# Reading a Minibinder Interface on CsiE, Swap by Swap

The surface covered by our binder belonged to CsiE, a stationary phase inducible protein from Enterobacteriaceae. It was a patchwork of helices and loops, with oily leucine and phenylalanine side chains lying among charged groups and exposed backbone. The binder, 91 residues long, met it with two helices.

The target sequence: MAVIFGAWLMQDNDLHEKQIVLLTDKNDALETHIEQQLRELTLLPLNIKRVSTLAFQKEGCPRGVALIVTPYATPLPLFSPPLIHADRALTAHQQQQIRKILES

The starting binder: GPPLPSAAQFPLFLRIRAMMRPHKKAAYYAARDYLDAVNAAEERAAGGDGERGEERRARRRRERRERVRRELYGHIGRIKAFFVALFFALA

In silico complex, binder last:
């Protein structure tokens, strides 16, 4: 019984809140549109954080980030989370790619 | 396999599959696949109704998604409460 209960509880880790970083430097219209698209892609709860390029360079990627979305060609440190380049609305291909990243 | 449910039957379908598959991930994917199927069927049925029609469909999709999301996580919560109660009954 304890093993089955523990296994059921561990399944919550697969459906936990996913953290996403938007690295778009105060492009509010783009950020809002992408955020809306992201929330419509998945049934997972999302914590979407808007991070400036300056803060990202200075402090690095926050812990536990599942995905970074940015219009910039930003080099990432080793073991960085997956990054999606988007300078406009997410394409259907990008949406499927993101869904796979978040729900893997 | 079981037939695809109508929107009105969604909570029942989800409950039946969860009872047969006690894994949270299976319930999640059933809900996601249901939404994808219903949204795709609505899109195929759409016929050139312009921006106003697209706005109505977008609103329906958002509302449908929120309804399904509430039912999914409500159902998961009920199963979790059952196992917690069972654990204390056996302790």
């Amino acid at each position: 019984m304890a093993v089955i209960f523990g296994a059921w509880l561990m399944q919550d880790n697969d459906l936990h809140e996913k953290q996403i970083v938007l690295l778009t430097d105060k492009n509010d219209a783009l950020e809002t549109h992408i955020e809306q698209q992201l929330r419509e892609l998945t049934l997972l709860p999302l914590n979407i954080k808007r991070v400036s390029t300056l803060a990202f360079q200075k402090e690095g990627c926050p812990r536990g980030v599942a995905l970074i979305v940015t219009p910039y060609a930003t080099p990432l440190p080793l073991f960085s989370p997956p990054l999606i380049h988007a300078d406009r609305a997410l394409t259907a291909h990008q949406q499927q790619q993101i869904r796979k990243i978040l729900e893997s | 396999g079981p037939p695809l449910p109508s929107a009105a039957q969604f909570p029942l379908f989800l409950r039946i599959r969860a009872m047969m598959r006690p894994h949270k991930k299976a319930a999640y994917y059933a809900a996601r696949d249901y939404l994808d199927a219903v949204n795709a069927a609505e899109e195929r049925a759409a016929g050139g109704d312009g921006e106003r029609g697209e706005e109505r469909r977008a609103r329906r999709r958002r509302e449908r998604r929120e309804r399904v999301r509430r039912e999914l996580y409500g159902h998961i919560g009920r199963i979790k409460a059952f196992f917690v109660a069972l654990f204390f009954a056996l302790a």

Every structure and outcome I describe was computed, so take each as plausible but unmeasured. Each variant was made from the best design so far, the current lead, and compared with it.

## 1. L72I

This swap put isoleucine in place of L72, on the binder's second helix, which rested against the target's L43. The predicted consequence for complex formation was a loss.

I72 only grazed L43, and the binder shifted on the target. Isoleucine is just as oily as leucine but branches closer to the backbone, so shape probably mattered here. The starting design stayed in the lead.

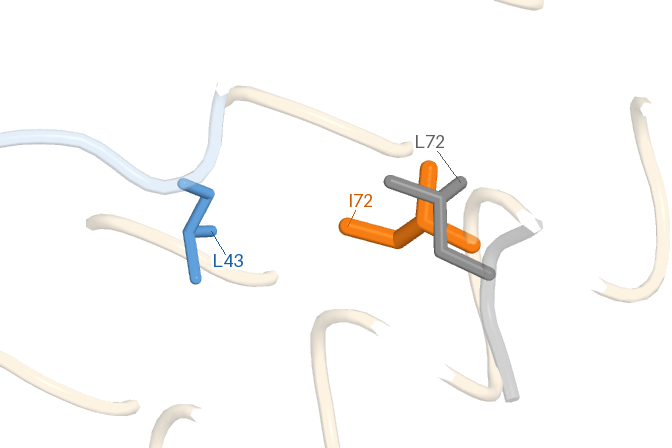
L72I beside target L43, with the old side chain gray, the new one orange and the target blue. Here and below, any dashes link polar atoms that lie close in one sampled model; the text follows the consensus of the predictions, so the two can differ.

## 2. Y28L and D36A

Both swaps fell on the binder's first helix. Y28 nestled among target L15, L43, L44 and E103, hydrogen bonding to T42, E103 and the L43 backbone. Binder D36 formed a salt bridge with target R99. If I had to sum up the prediction in a word, it'd be worse, and by a wide margin.

No reliable bound arrangement emerged. Leucine lacks tyrosine's ring and hydroxyl, and alanine lacks aspartate's charge, so either swap could have contributed. Neither was kept.

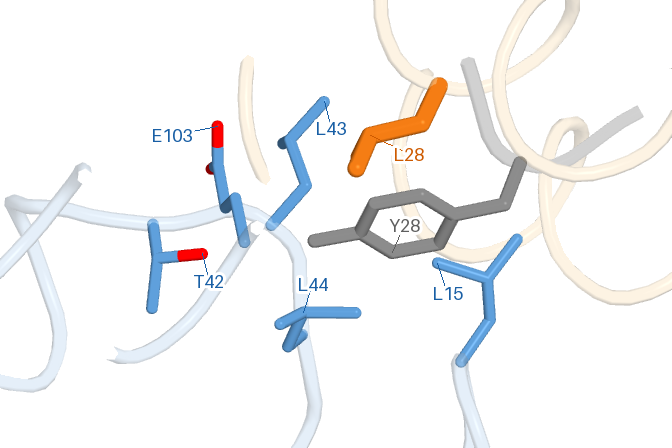
Y28L with target L15, T42, L43, L44 and E103.

## 3. Y28N

Here binder Y28 alone changed, placing asparagine where the ring had met the target's leucines. Relative to the current lead, Y28N likely made a far looser binder.

Again the binder could not be placed with confidence, and the swap was dropped. Asparagine can form hydrogen bonds, but it was presumably too short to reach tyrosine's partners and too polar to replace its packing.

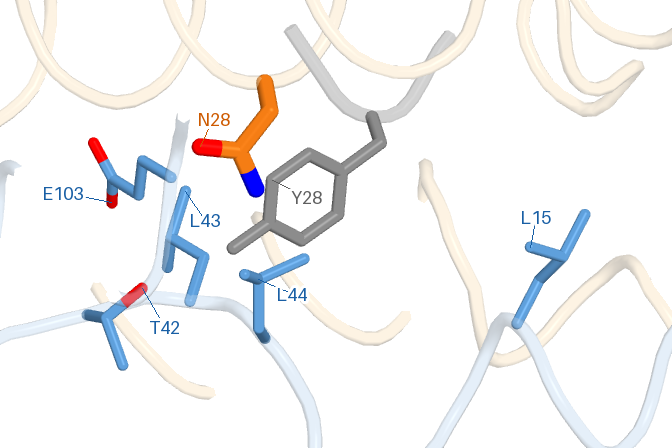
Y28N with target L15, T42, L43, L44 and E103.

## 4. Y28E and F87Y

This variant put glutamate at binder Y28, next to the target's leucines and E103, and added a hydroxyl to F87, which lay against target F5 from the second helix. For this pair, predicted binding was much lower.

The bound geometry was uncertain. An acid among leucines, close to another acid, was a plausible culprit, although F87Y was never tested alone. The lead was unchanged.

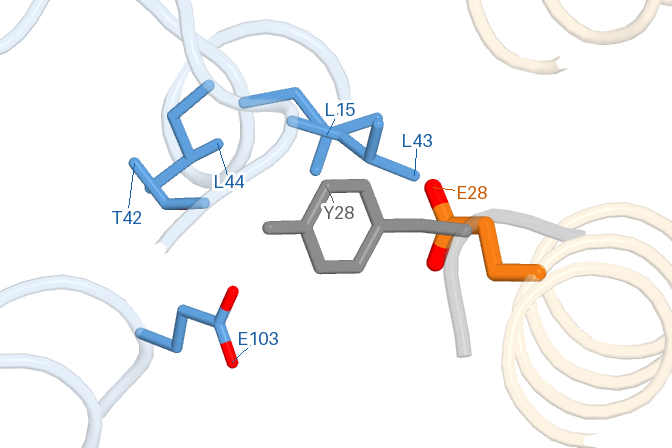
Y28E, laid onto the earlier design's pose, with target L15, T42, L43, L44 and E103.

## 5. K24R and L86F

K24, on the binder's first helix, only brushed target L9, D12 and L15, while L86, on the second, had no lasting contact. With arginine and phenylalanine in their places, the modelled binder held the target about as firmly.

R24 formed salt bridges with target D12 and D14 and a hydrogen bond to the D12 backbone; F86 found no steady partner. The new bonds brought no evident benefit, perhaps because pairing charges means stripping water from them. Neither swap went forward.

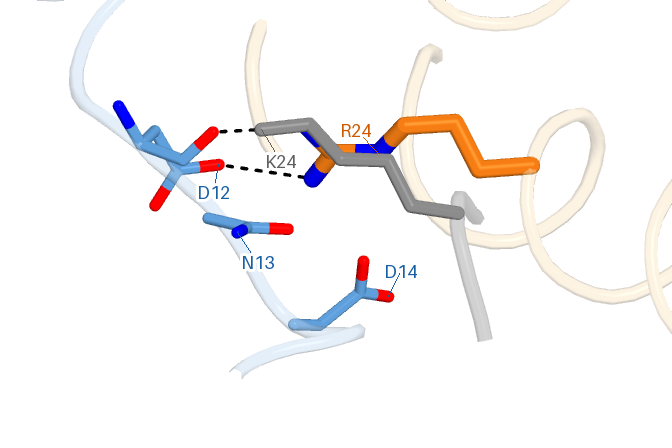
K24R, with the old binder laid onto the new pose, beside target D12, N13 and D14.

## 6. R62L and R65E

Two arginines on the binder's second helix changed together: R62, which skimmed target Q36 and E40, and R65, which leaned on E40. The computed consequence for the complex was a heavy loss.

There was no trustworthy structure to inspect. Removing positive charge and adding an acid near E40 may have turned attraction into repulsion, but I couldn't separate the swaps. Both were discarded.

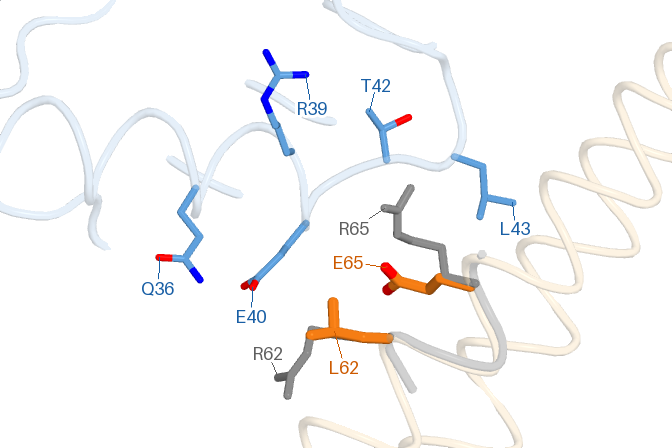
R65E and R62L with target Q36, R39, E40, T42 and L43.

## 7. R69Y

Tyrosine replaced R69, on the binder's second helix, which pressed against target L43 and hydrogen bonded to its backbone. Summed up in two words, the prediction was much worse.

Y69 touched target L43 and P45, but the backbone bond disappeared and the binder moved. A broad, rigid ring may have been hard to accommodate beside this loop. The starting design remained the lead.

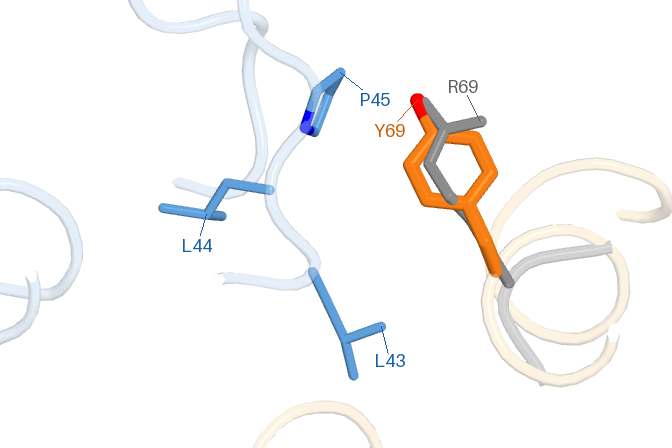
R69Y with target L43, L44 and P45.

## 8. H23Y and Y28Q

On the binder's first helix, H23 had no persistent partner, while Y28 joined the target's leucine patch to T42 and E103. Swapping them for tyrosine and glutamine likely made a much looser binder.

No dependable complex appeared, and the pair was set aside. Glutamine offers polar groups without an aromatic face, so the result fit the other replacements of Y28, though H23Y may have contributed.

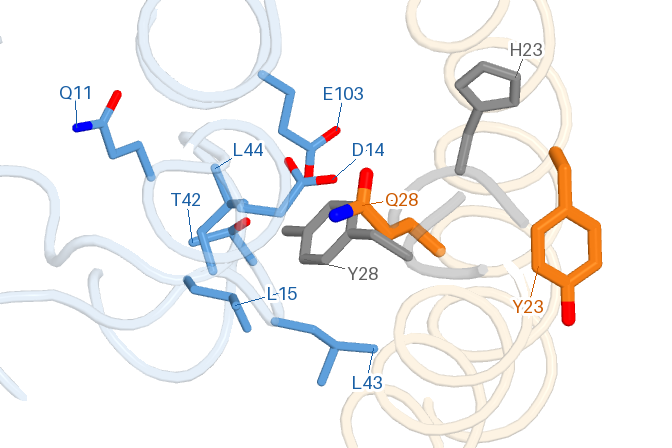
Y28Q and H23Y with target Q11, D14, L15, T42, L43, L44 and E103.

## 9. R32L and L90I

R32, on the binder's first helix, formed a salt bridge with target E103 and lay against target R99 despite their like charges. L90, near the binder's end, had no regular contact. For these swaps, expected binding was far lower.

The binder's placement became unclear. Losing the salt bridge may have cost more than relieving the repulsion saved, although L90I could not be ruled out. Neither was retained.

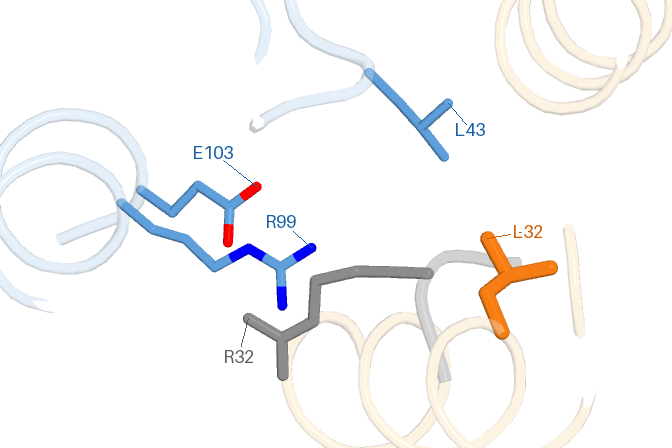
R32L, laid onto the earlier design's pose, with target L43, R99 and E103.

## 10. D36Y

Next, tyrosine replaced binder D36, the charged partner of target R99. With D36Y, the binder was predicted to hold the target less firmly.

Y36 hydrogen bonded to target R99 and the L41 backbone, while binder R32 lost touch with R99. Neutral hydrogen bonds apparently did not make up for the charge pair, and the lead kept its aspartate.

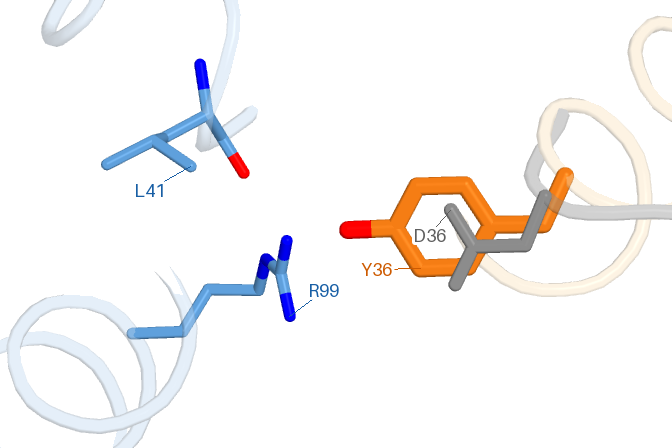
D36Y with target L41 and R99.

## 11. D36N

The same aspartate, paired with target R99, now became asparagine, similar in shape but neutral. The modelled effect on complex formation was a loss.

N36 made no stable contact, and binder R32 again parted from R99, although binder R69 gained bonds to the target backbone at R39 and T42. Together with D36Y, this suggested that the negative charge itself mattered. The swap was dropped.

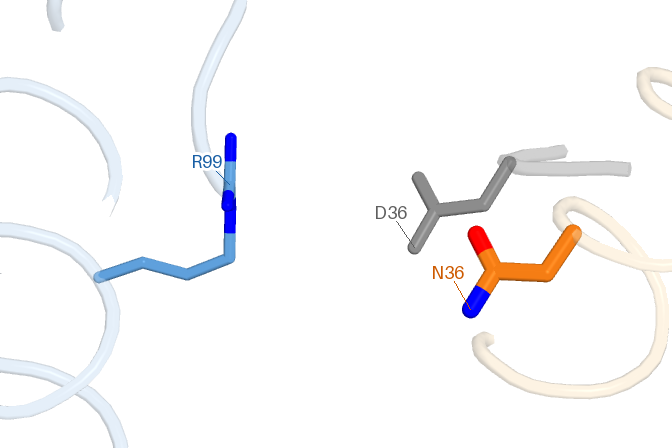
D36N with target R99.

## 12. R69Q

Glutamine replaced binder R69, which touched target L43 and bonded to its backbone. My one word for this prediction would be better.

Q69 preserved both interactions. Nearby, binder R65 settled against target R39, binder V68 met L43, and binder Y73 moved its hydrogen bond from the L43 backbone to that of target L15. A smaller, still flexible side chain may have let the helix sit more comfortably. This variant became the current lead.

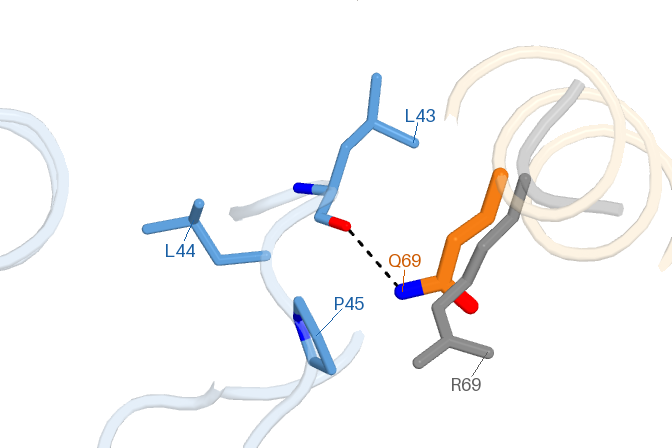
R69Q with target L43, L44 and P45.

## 13. S6P and Q69K

Proline replaced S6, which had no steady contact at the start of the binder's first helix, and lysine replaced Q69, which lay on target L43 and bonded to its backbone. Together they likely made a tighter binder than the current lead.

P6 rested on target M1, binder Q9 engaged target A2, and binder R21 formed a salt bridge with target D12. K69 stayed against L43 without the backbone bond, and the neighbouring contacts gained with Q69 disappeared. Proline often suits the start of a helix and may have organized this edge, but neither swap was isolated. Both entered the lead.

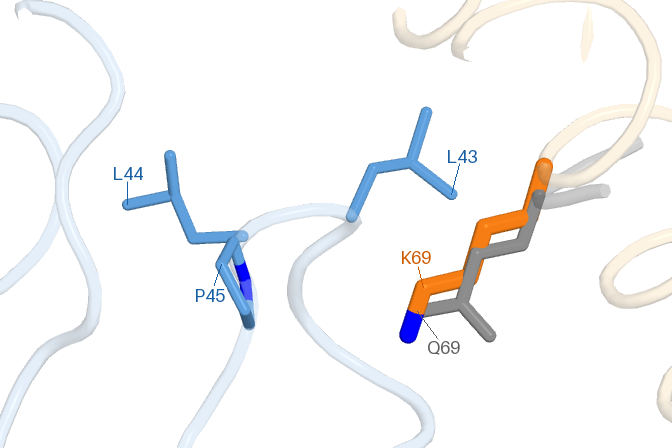
Q69K with target L43, L44 and P45.

## 14. D36E and Y73Q

This variant lengthened binder D36, the partner of target R99, and put glutamine at Y73, on the second helix, which bonded to the target's L43 backbone. For the pair, computed binding was much lower.

E36 kept the salt bridge, but Q73 scarcely reached target P45. The binder shifted, and its Q9 lost hold of target A2 and F5. I suspected the missing tyrosine, though the longer acid could also have displaced the binder. Neither swap survived.

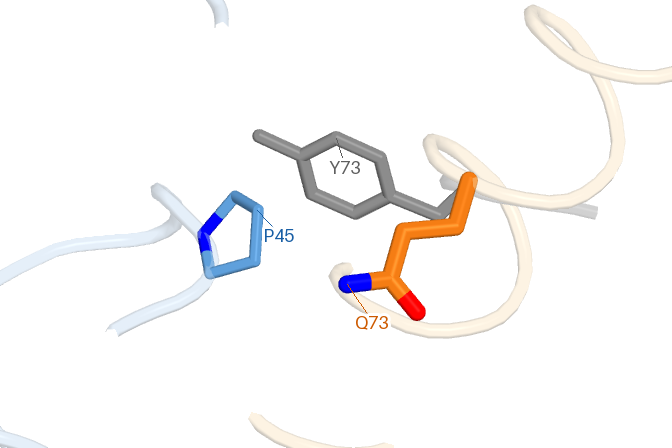
Y73Q, with the old binder laid onto the new pose, beside target P45.

## 15. K24Q and F83Y

In the current lead, binder K24 formed salt bridges with target D12 and D14 and bonded to the D12 backbone. F83, on the binder's second helix, lightly touched target L9. With glutamine and tyrosine there, the modelled binder held the target more firmly.

Q24 merely brushed target L15, and Y83 still only grazed L9. Elsewhere, binder K25 paired with target D14, and binder I76 and F87 met target L15 and G6, while binder R62 left target E40. The swapped residues' own contacts didn't explain the gain, which may have come from their neighbours resettling. Both swaps joined the lead.

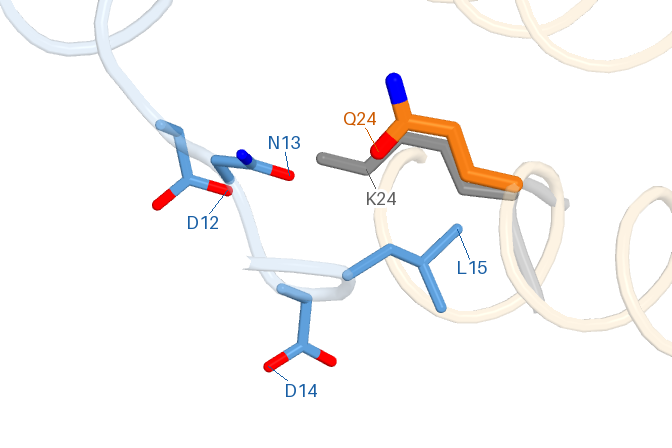
K24Q with target D12, N13, D14 and L15.

## 16. K69Q

Binder K69, resting against target L43, returned to glutamine. The predicted consequence for complex formation was no real difference.

Q69 regained the L43 backbone bond, and binder R65, V68 and Y73 rearranged as they had with R69Q. That bond therefore seemed optional, and the lead kept its lysine.

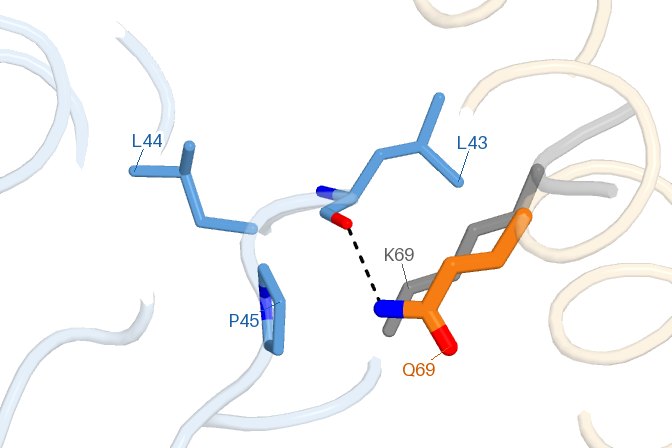
K69Q with target L43, L44 and P45.

## What CsiE asked of a binder

The best design was variant 15, carrying S6P, K24Q, R69K and F83Y relative to the start. It was predicted to bind far better than the starting design, with a confidently modelled interface.

Its sequence: GPPLPPAAQFPLFLRIRAMMRPHQKAAYYAARDYLDAVNAAEERAAGGDGERGEERRARRRRERRERVKRELYGHIGRIKAFYVALFFALA

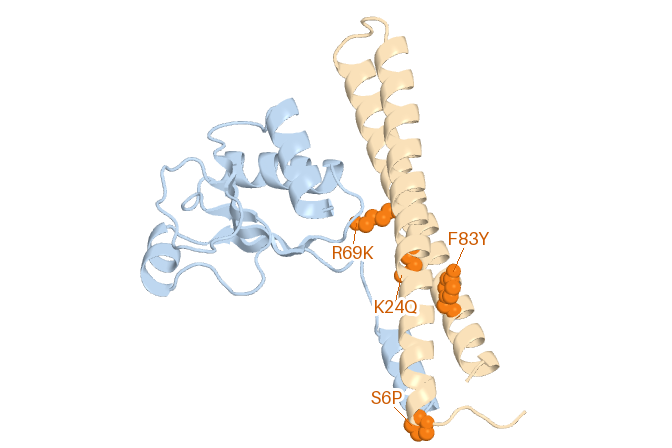
The whole final complex, with the target pale blue, the binder pale orange and side chains that differ from the start as orange spheres.

Above all, the predictions favored tyrosine at binder position 28, with its ring among target L15, L43 and L44 and hydrogen bonds to T42 and E103. Every variant without it fared far worse. Around target L43, they preferred leucine to isoleucine at binder position 72 and glutamine or lysine to arginine or tyrosine at 69. Less directly, they supported keeping Y73.

They also favored matched charges, most clearly binder D36 facing target R99. Paired swaps argued for keeping binder R32 near target E103, and binder R62 and R65 near target E40. At the other end, binder F10, F13, V84, F87 and F88 covered the target's first helix with oily side chains. Binder P6, Q24 and Y83 were favored only as members of pairs.

The predictions counselled against shrinking the central tyrosine, neutralizing the acid at 36 or putting a tyrosine ring at 69. They also warned against assuming that added salt bridges must help, since those made by R24 brought no evident gain.